# Nanobody design against an MmcQ/YjbR family DNA-binding protein

A loop histidine, followed closely by a phenylalanine and a tyrosine, marked the site on this MmcQ/YjbR family DNA-binding protein from Actinomycetota. The site also included several arginines and lysines.

Target sequence: MATMTDLDELALALPHATKERDGEGRPAYKVHGKLFCLHRSRRPDAVDPATGERLDDVLMFRVADLDVKELLLSDDRGIYFTTPHFNGYPAVLVRIPELAHLDRGELHDLVAEAWLTRAQKRVAKAWLAENAEG

Starting nanobody (VHH): EVQLVESGGGLVQPGGSLTLSCAASGFASDDTQDAWYRQAPGKKRELVAAIYSGGGTYYMDSVKGRFTISRDNAKNSVYLQMNSLRAEDTAVYYCAREDFDNLGKISWGQGTLVTVSS

Here is the predicted structure of the unmutated complex.
């Protein structure tokens, strides 16, 4: 059962990963100054269908490409979603409470894949070589 | 910060064409999404088309096949080619840029009016 603490630990364990916070304390995770995961601010495209209020618990994760995006969106657990704002952009959204439906290994893979989309090729290759060793 | 200036709006007959331009100034990362929104009187602002820095595009259903969004990185400009215009396309069109490497900050232009009328 994964949490925001797990996300923070997993993201910051990746080489050259850094954290910033916006004016409301929402974290953003970057590698080489390039964003791979974001606690998104309130936006008009992401609203609670029951209340109509803009969501404040939305995480954005970069994904490798639109095929990976579609694969994740097809997950019948309903964890991953998108909005029209992100059409054509290789990212998926997750609400923070839905982290509880991921084990730490699944969250690690999601975070690491996001980091891989932005990491320098040399750094990514070294990380993959180390993590492919059995 | 980033400033966006739209141009190219005007009066056009149904079936006609217009090209909207959005000139950006100021710093932008290489991870952005540029978009055209529109707002007709009494209606909510709606996303018309978007293009991200890697080339992926989006179009709302009612404009697919008629509108084309494009980006010229050398001119730091975004365009919306609007063909086969209909009365329902009448709106103020706004350019927007989201900079994902700047915590998803969105910059908006001032809007340019498109009127489709015979």
């Amino acid at each position: 059962m994964a949490t925001m603490t797990d996300l923070d630990e997993l993201a910051l364990a990746l080489p050259h990963a850094t954290k910033e916070r916006d004016g409301e304390g929402r974290p953003a995770y970057k590698v080489h100054g390039k964003l791979f995961c974001l606690h998104r601010s309130r936006r008009p495209d992401a609203v609670d269908p029951a209340t109509g209020e803009r969501l404040d618990d939305v995480l954005m994760f970069r994904v490798a490409d639109l095929d990976v995006k579609e694969l994740l969106l097809s997950d019948d657990r309903g964890i991953y979603f998108t909005t029209p704002h992100f059409n054509g952009y290789p990212a998926v959204l997750v609400r923070i409470p839905e982290l509880a439906h991921l084990d730490r290994g699944e969250l690690h893979d999601l975070v690491a894949e996001a980091w891989l989309t932005r990491a320098q090729k040399r750094v990514a290759k070294a990380w993959l070589a180390e993590n492919a060793e059995g | 910060e980033v400033q966006l200036v739209e141009s190219g709006g005007g009066l056009v007959q149904p079936g006609g064409s217009l090209t909207l331009s959005c000139a950006a100034s100021g710093f932008a990362s290489d991870d952005t999404q540029d978009a055209w929104y529109r707002q007709a009187p009494g209606k909510k602002r709606e996303l018309v088309a978007a293009i991200y820095s890697g080339g992926g595009t989006y179009y709302m259903d009612s404009v697919k096949g008629r509108f084309t969004i494009s980006r010229d990185n050398a001119k730091n400009s975004v365009y919306l080619q609007m063909n086969s215009l209909r009365a329902e396309d009448t709106a103020v069109y706004y350019c927007a840029r989201e900079d994902f490497d700047n915590l998803g900050k969105i910059s908006w232009g001032q809007g340019t009016l498109v009127t489709v009328s015979s």

All structures and mutation effects came from computational prediction, not measurement. Each step mutated the parent, meaning the best design so far. Residues were numbered sequentially along each chain, not by an antibody scheme.

Step 1. With D31V in CDR1 and I106Q in CDR3, computed binding went down sharply. The binder's Asp31 had formed salt bridges with target Arg62 and Arg118 and a hydrogen bond with target Tyr89, whereas valine made no lasting contact. Gln106 only grazed target Arg43, against which isoleucine had packed, and the pose shifted. The lost carboxylate was the likelier cause, though the mutations were not separated.

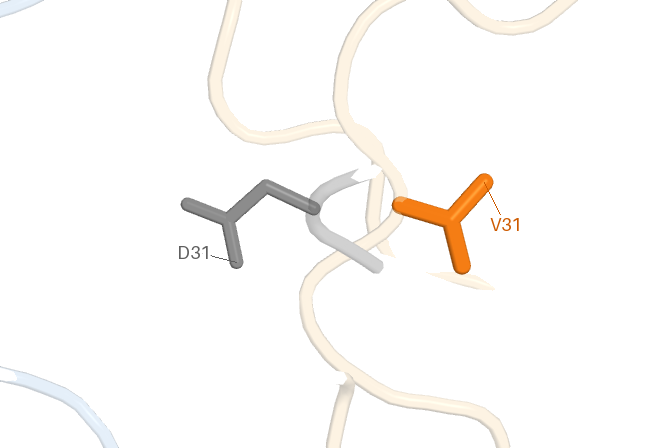
D31V, with the old binder laid onto the new pose, the old side chain gray and the new one orange; target residues, blue in other close-ups, were too distant to draw. Only one of the repeated predictions is pictured each time, with dashes for its possible hydrogen bonds; a bond that most other predictions lack is treated as absent in the text.

Step 2. Q33R in CDR1 and D101N in CDR3 had a positive predicted effect and were carried forward. Like glutamine, the binder's Arg33 lay against target His85 and hydrogen-bonded to its backbone. Asn101 kept the hydrogen bonds to target Lys30 and Leu35 and added packing against Lys34. It gave up the salt bridge to target Arg118, which paired with binder Asp30 instead, possibly offsetting the loss.

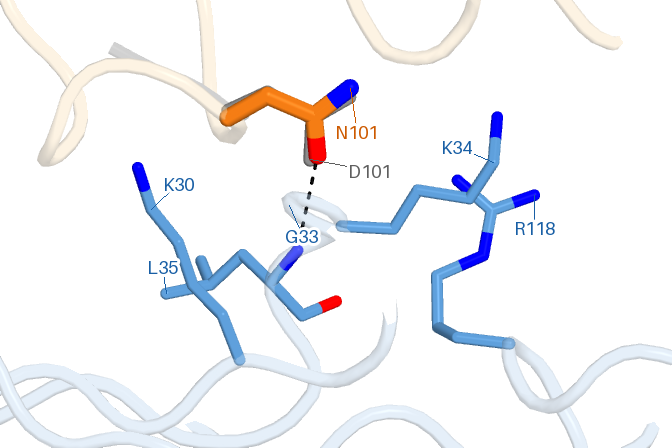
D101N with target Lys30, Gly33, Lys34, Leu35 and Arg118.

Step 3. The CDR3 variant E98S with L103A was predicted to bind far worse. In the parent, Glu98 had linked target Arg43 and His85 through a salt bridge and a hydrogen bond, while Leu103 had rested on target Asp22. The shorter side chains probably could not reach these partners, but the variant could not be placed reliably.

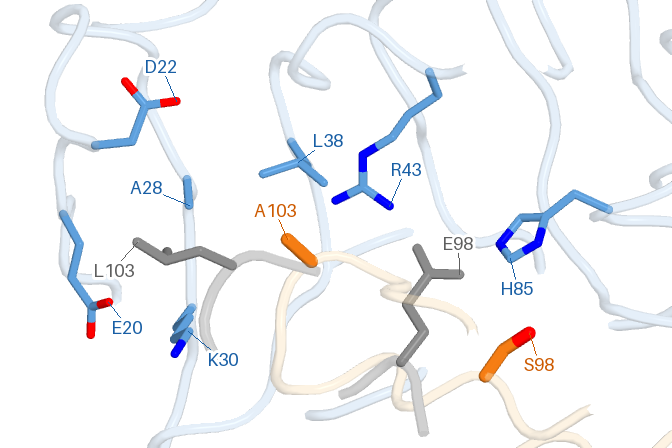
E98S and L103A, with target residues including Asp22, Arg43 and His85.

Step 4. D31G and R33E, both in CDR1, sent computed binding steeply down. No trustworthy pose emerged, so only the parent's contacts offered clues. Glycine removed the carboxylate that had engaged target Arg62 and Tyr89, and glutamate reversed the charge beside target His85. Either could have been responsible.

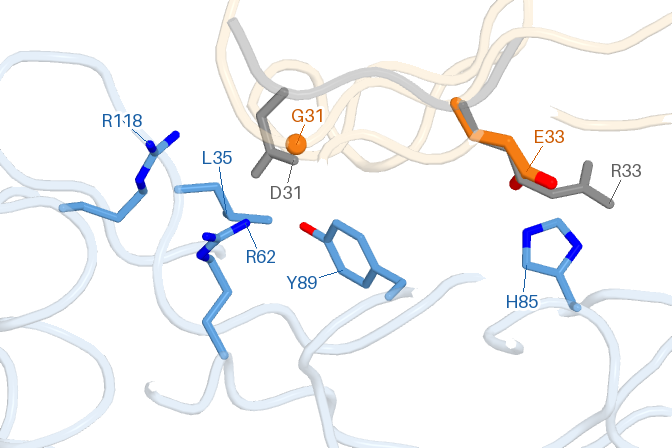
D31G and R33E laid onto the parent's pose, with target Leu35, Arg62, His85, Tyr89 and Arg118.

Step 5. Y52F in CDR2 was predicted to bind better, and this variant became the parent. The binder's ring still packed against target Phe86, Gly88 and Tyr89. Its hydrogen bond to the backbone of target His85 disappeared, as did one between binder Gly104 and target Arg43. The contacts alone did not explain the gain, although a less polar ring may have suited this aromatic patch.

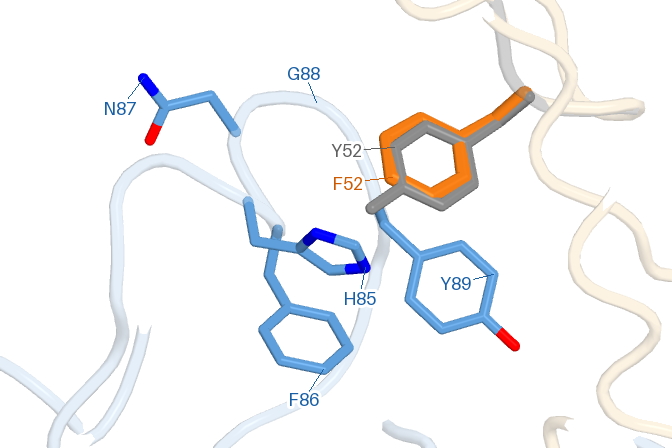
Y52F beside the target loop from His85 to Tyr89.

Step 6. D30G in CDR1 and G56P in CDR2 left computed binding about level, and the parent was retained. Removing the binder's Asp30 cost salt bridges to target Lys34 and Arg118, while Pro56 settled against target Gly88, which glycine had only brushed. Either those bridges mattered little or gains elsewhere balanced them.

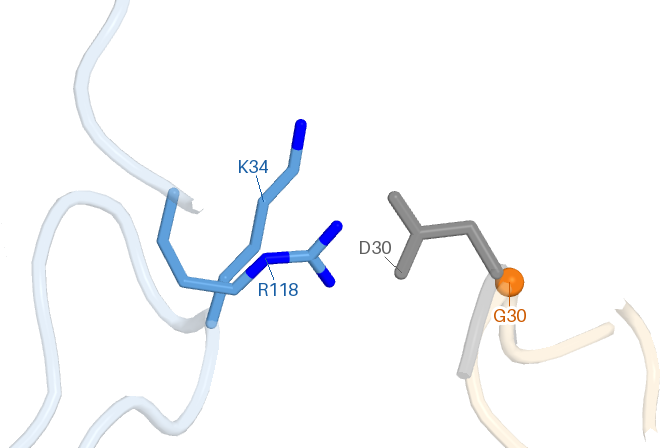
D30G with target Lys34 and Arg118.

Step 7. The predicted effect of D30V with E98Y was strongly negative. The binder's Val30 lost the salt bridges to target Lys34 and Arg118. The nanobody adopted a different pose, in which Tyr98 met target Glu113 instead of Arg43 and His85. Removing two acids from a surface facing basic residues plausibly undermined the original arrangement.

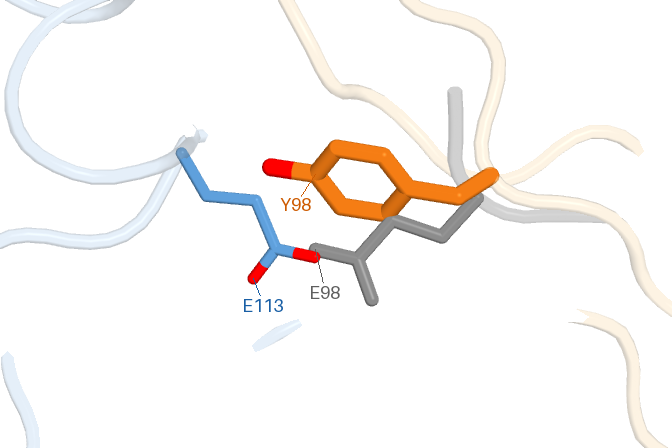
E98Y with target Glu113, the old binder laid onto the new pose.

Step 8. After F52S, computed binding went far down. The binder's phenylalanine had covered target Phe86, Gly88 and Tyr89, but serine reached only Tyr89. New contacts elsewhere, including with target Asn87, did not compensate. This single mutation suggested that the patch needed a broad hydrophobic side chain.

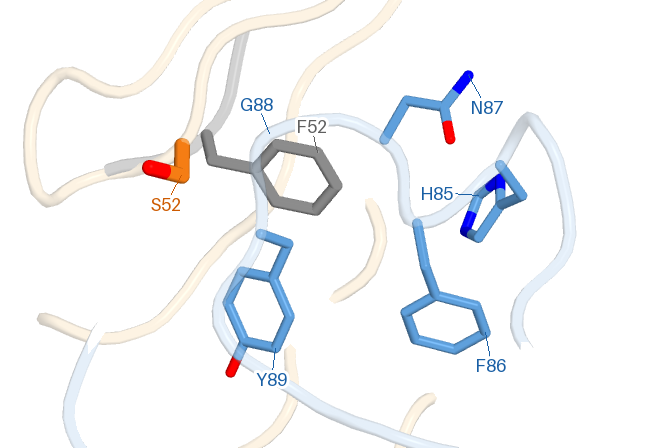
F52S beside target His85, Phe86, Asn87, Gly88 and Tyr89.

Step 9. R33Q and N101D restored two starting residues, and the variant was predicted to bind much worse. The binder's Gln33 still hydrogen-bonded to target His85. Asp101 took target Arg118 back from binder Asp30 and stopped packing against target Lys34. The result agreed with step 2, again without separating the two positions.

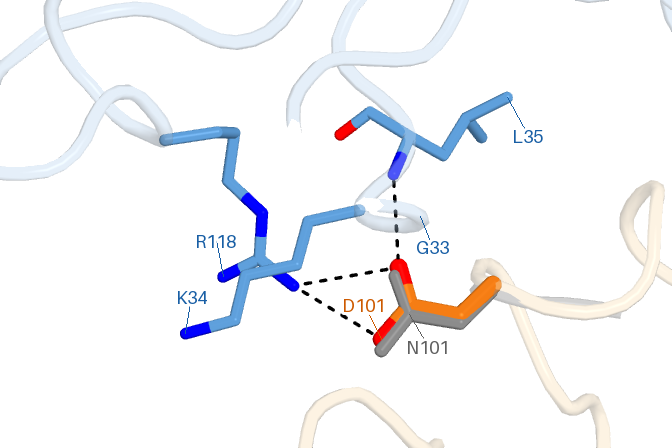
N101D with target Gly33, Lys34, Leu35 and Arg118.

Step 10. R33S alone had a large negative predicted effect. Serine still touched target His85, but hydrogen-bonded to its side chain instead of its backbone, and binder Asp30 lost its salt bridge to target Arg118. Arginine therefore mattered in its own right, perhaps because its length and charge suited the loop's backbone carbonyl.

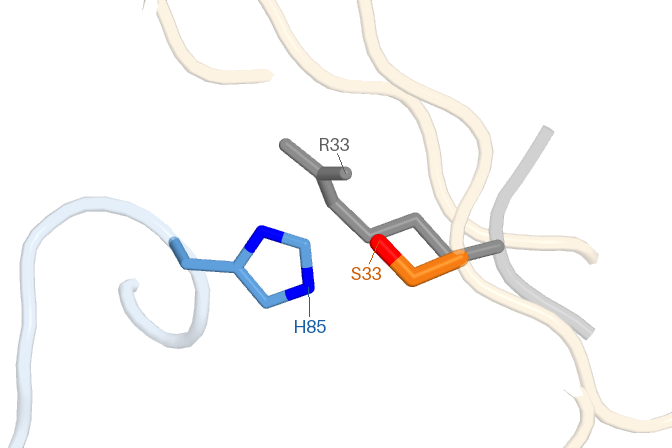
R33S with target His85.

Step 11. With E98D and L103I, computed binding dropped a long way. The binder's Asp98 kept the salt bridge to target Arg43 but lost the hydrogen bond to His85. Ile103 lay against target Leu38 instead of Asp22, and binder Phe100 parted from target Met60. Glutamate's extra methylene may have been needed to reach both partners, though the branched isoleucine could also have disturbed CDR3.

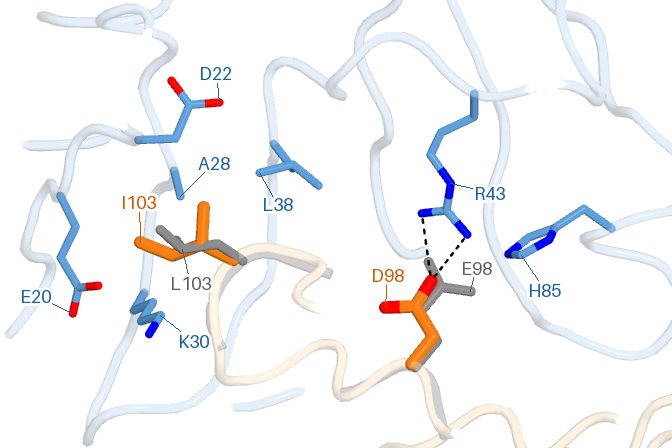
E98D and L103I, with target residues including Asp22, Leu38, Arg43 and His85.

Step 12. The variant carrying G56D and E98W was predicted to bind far worse, and its placement on the target was uncertain. Tryptophan could not reproduce the salt bridge from binder Glu98 to target Arg43, and aspartate added bulk and charge near target Gly88. Every replacement of Glu98 up to this point had accompanied a large loss, though always alongside another mutation.

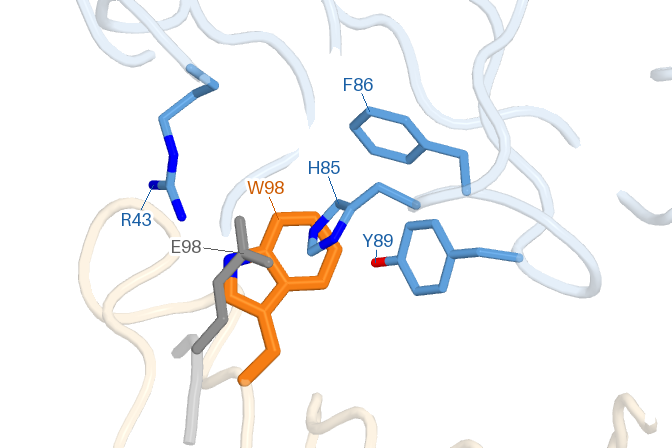
E98W with target Arg43, His85, Phe86 and Tyr89.

Step 13. For R33I with I106E, the predicted effect was negative. The binder's Ile33 packed against target His85, Phe86 and Tyr89 but could not supply arginine's hydrogen bond. Glu106 gained a salt bridge to target Arg43, while binder Asp30 and Asn101 lost bonds to target Arg118 and Lys30, respectively. The added contacts apparently did not cover these losses.

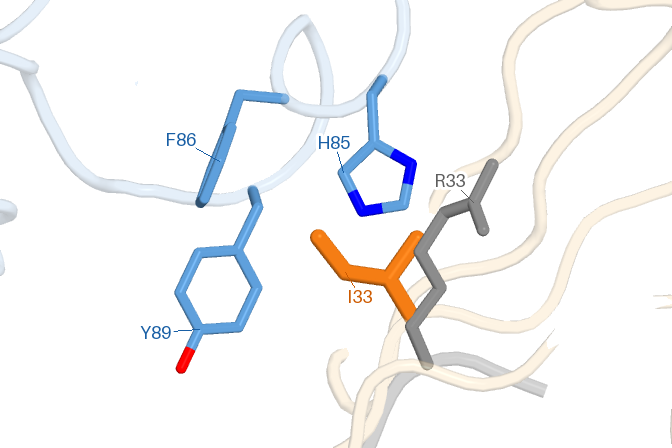
R33I with target His85, Phe86 and Tyr89.

Step 14. T32I in CDR1 and G54S in CDR2 brought computed binding down. Binder position 32 had no stable contact with the target before or after, and Ser54 merely skimmed target Gly88. The contacts did not account for the decline.

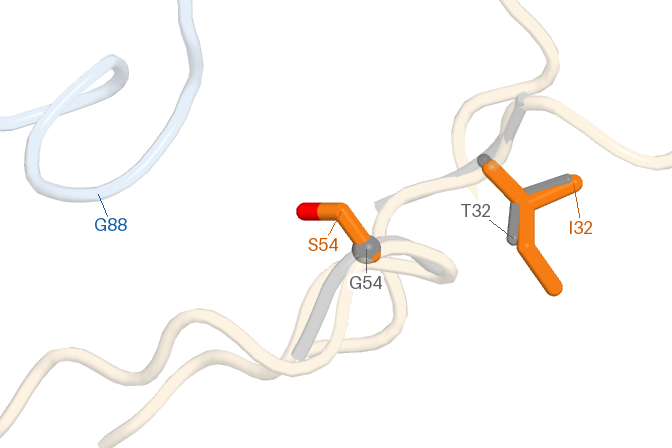
T32I and G54S with target Gly88.

Step 15. With Y58D in CDR2 and I106E in CDR3, computed binding went up, and both were kept. The parent's Tyr58 had lacked a consistent contact, whereas Asp58 hydrogen-bonded to and packed against target Asn87. Glu106 replaced nonpolar packing on target Arg43 with a salt bridge, and binder Gly104 regained its backbone hydrogen bond to that arginine. Both acids plausibly suited their polar partners, but neither was tested alone, and I106E had also featured in the decline at step 13.

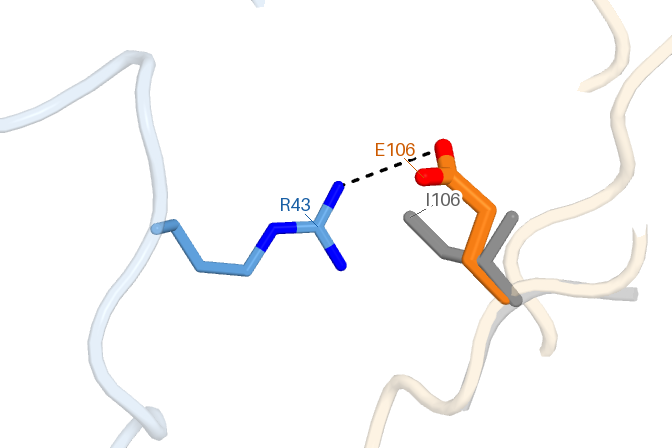
I106E with target Arg43.

The best design overall came from step 15 and carried Q33R, Y52F, Y58D, D101N and I106E. It was predicted to bind far better than the starting nanobody, with a confidently modelled interface.

Final sequence: EVQLVESGGGLVQPGGSLTLSCAASGFASDDTRDAWYRQAPGKKRELVAAIFSGGGTDYMDSVKGRFTISRDNAKNSVYLQMNSLRAEDTAVYYCAREDFNNLGKESWGQGTLVTVSS

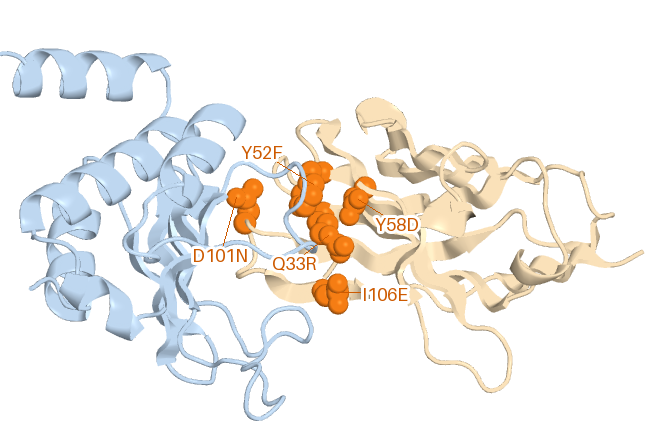
The final complex, with the target pale blue, the binder pale orange and side chains that differ from the start as orange spheres.

The predictions favored a binder that gripped the target's His85–Tyr89 loop and offered acids to the surrounding basic residues. Against the loop, single mutations supported arginine at binder position 33 and phenylalanine at 52. The binder's Phe100, never mutated, added aromatic packing on target Met60, Phe86 and Tyr89. Paired mutations pointed to binder Glu98 for spanning target Arg43 and His85, and to binder Asp31 for engaging target Arg62, Tyr89 and Arg118. Also on paired evidence, the binder did best with neutral Asn101, Asp58 facing target Asn87, and Glu106 facing target Arg43, while its Asp30 appeared more dispensable. The changes to avoid were shrinking position 52, replacing Arg33 and, less certainly, removing the acid at 31 or altering Glu98, even to aspartate.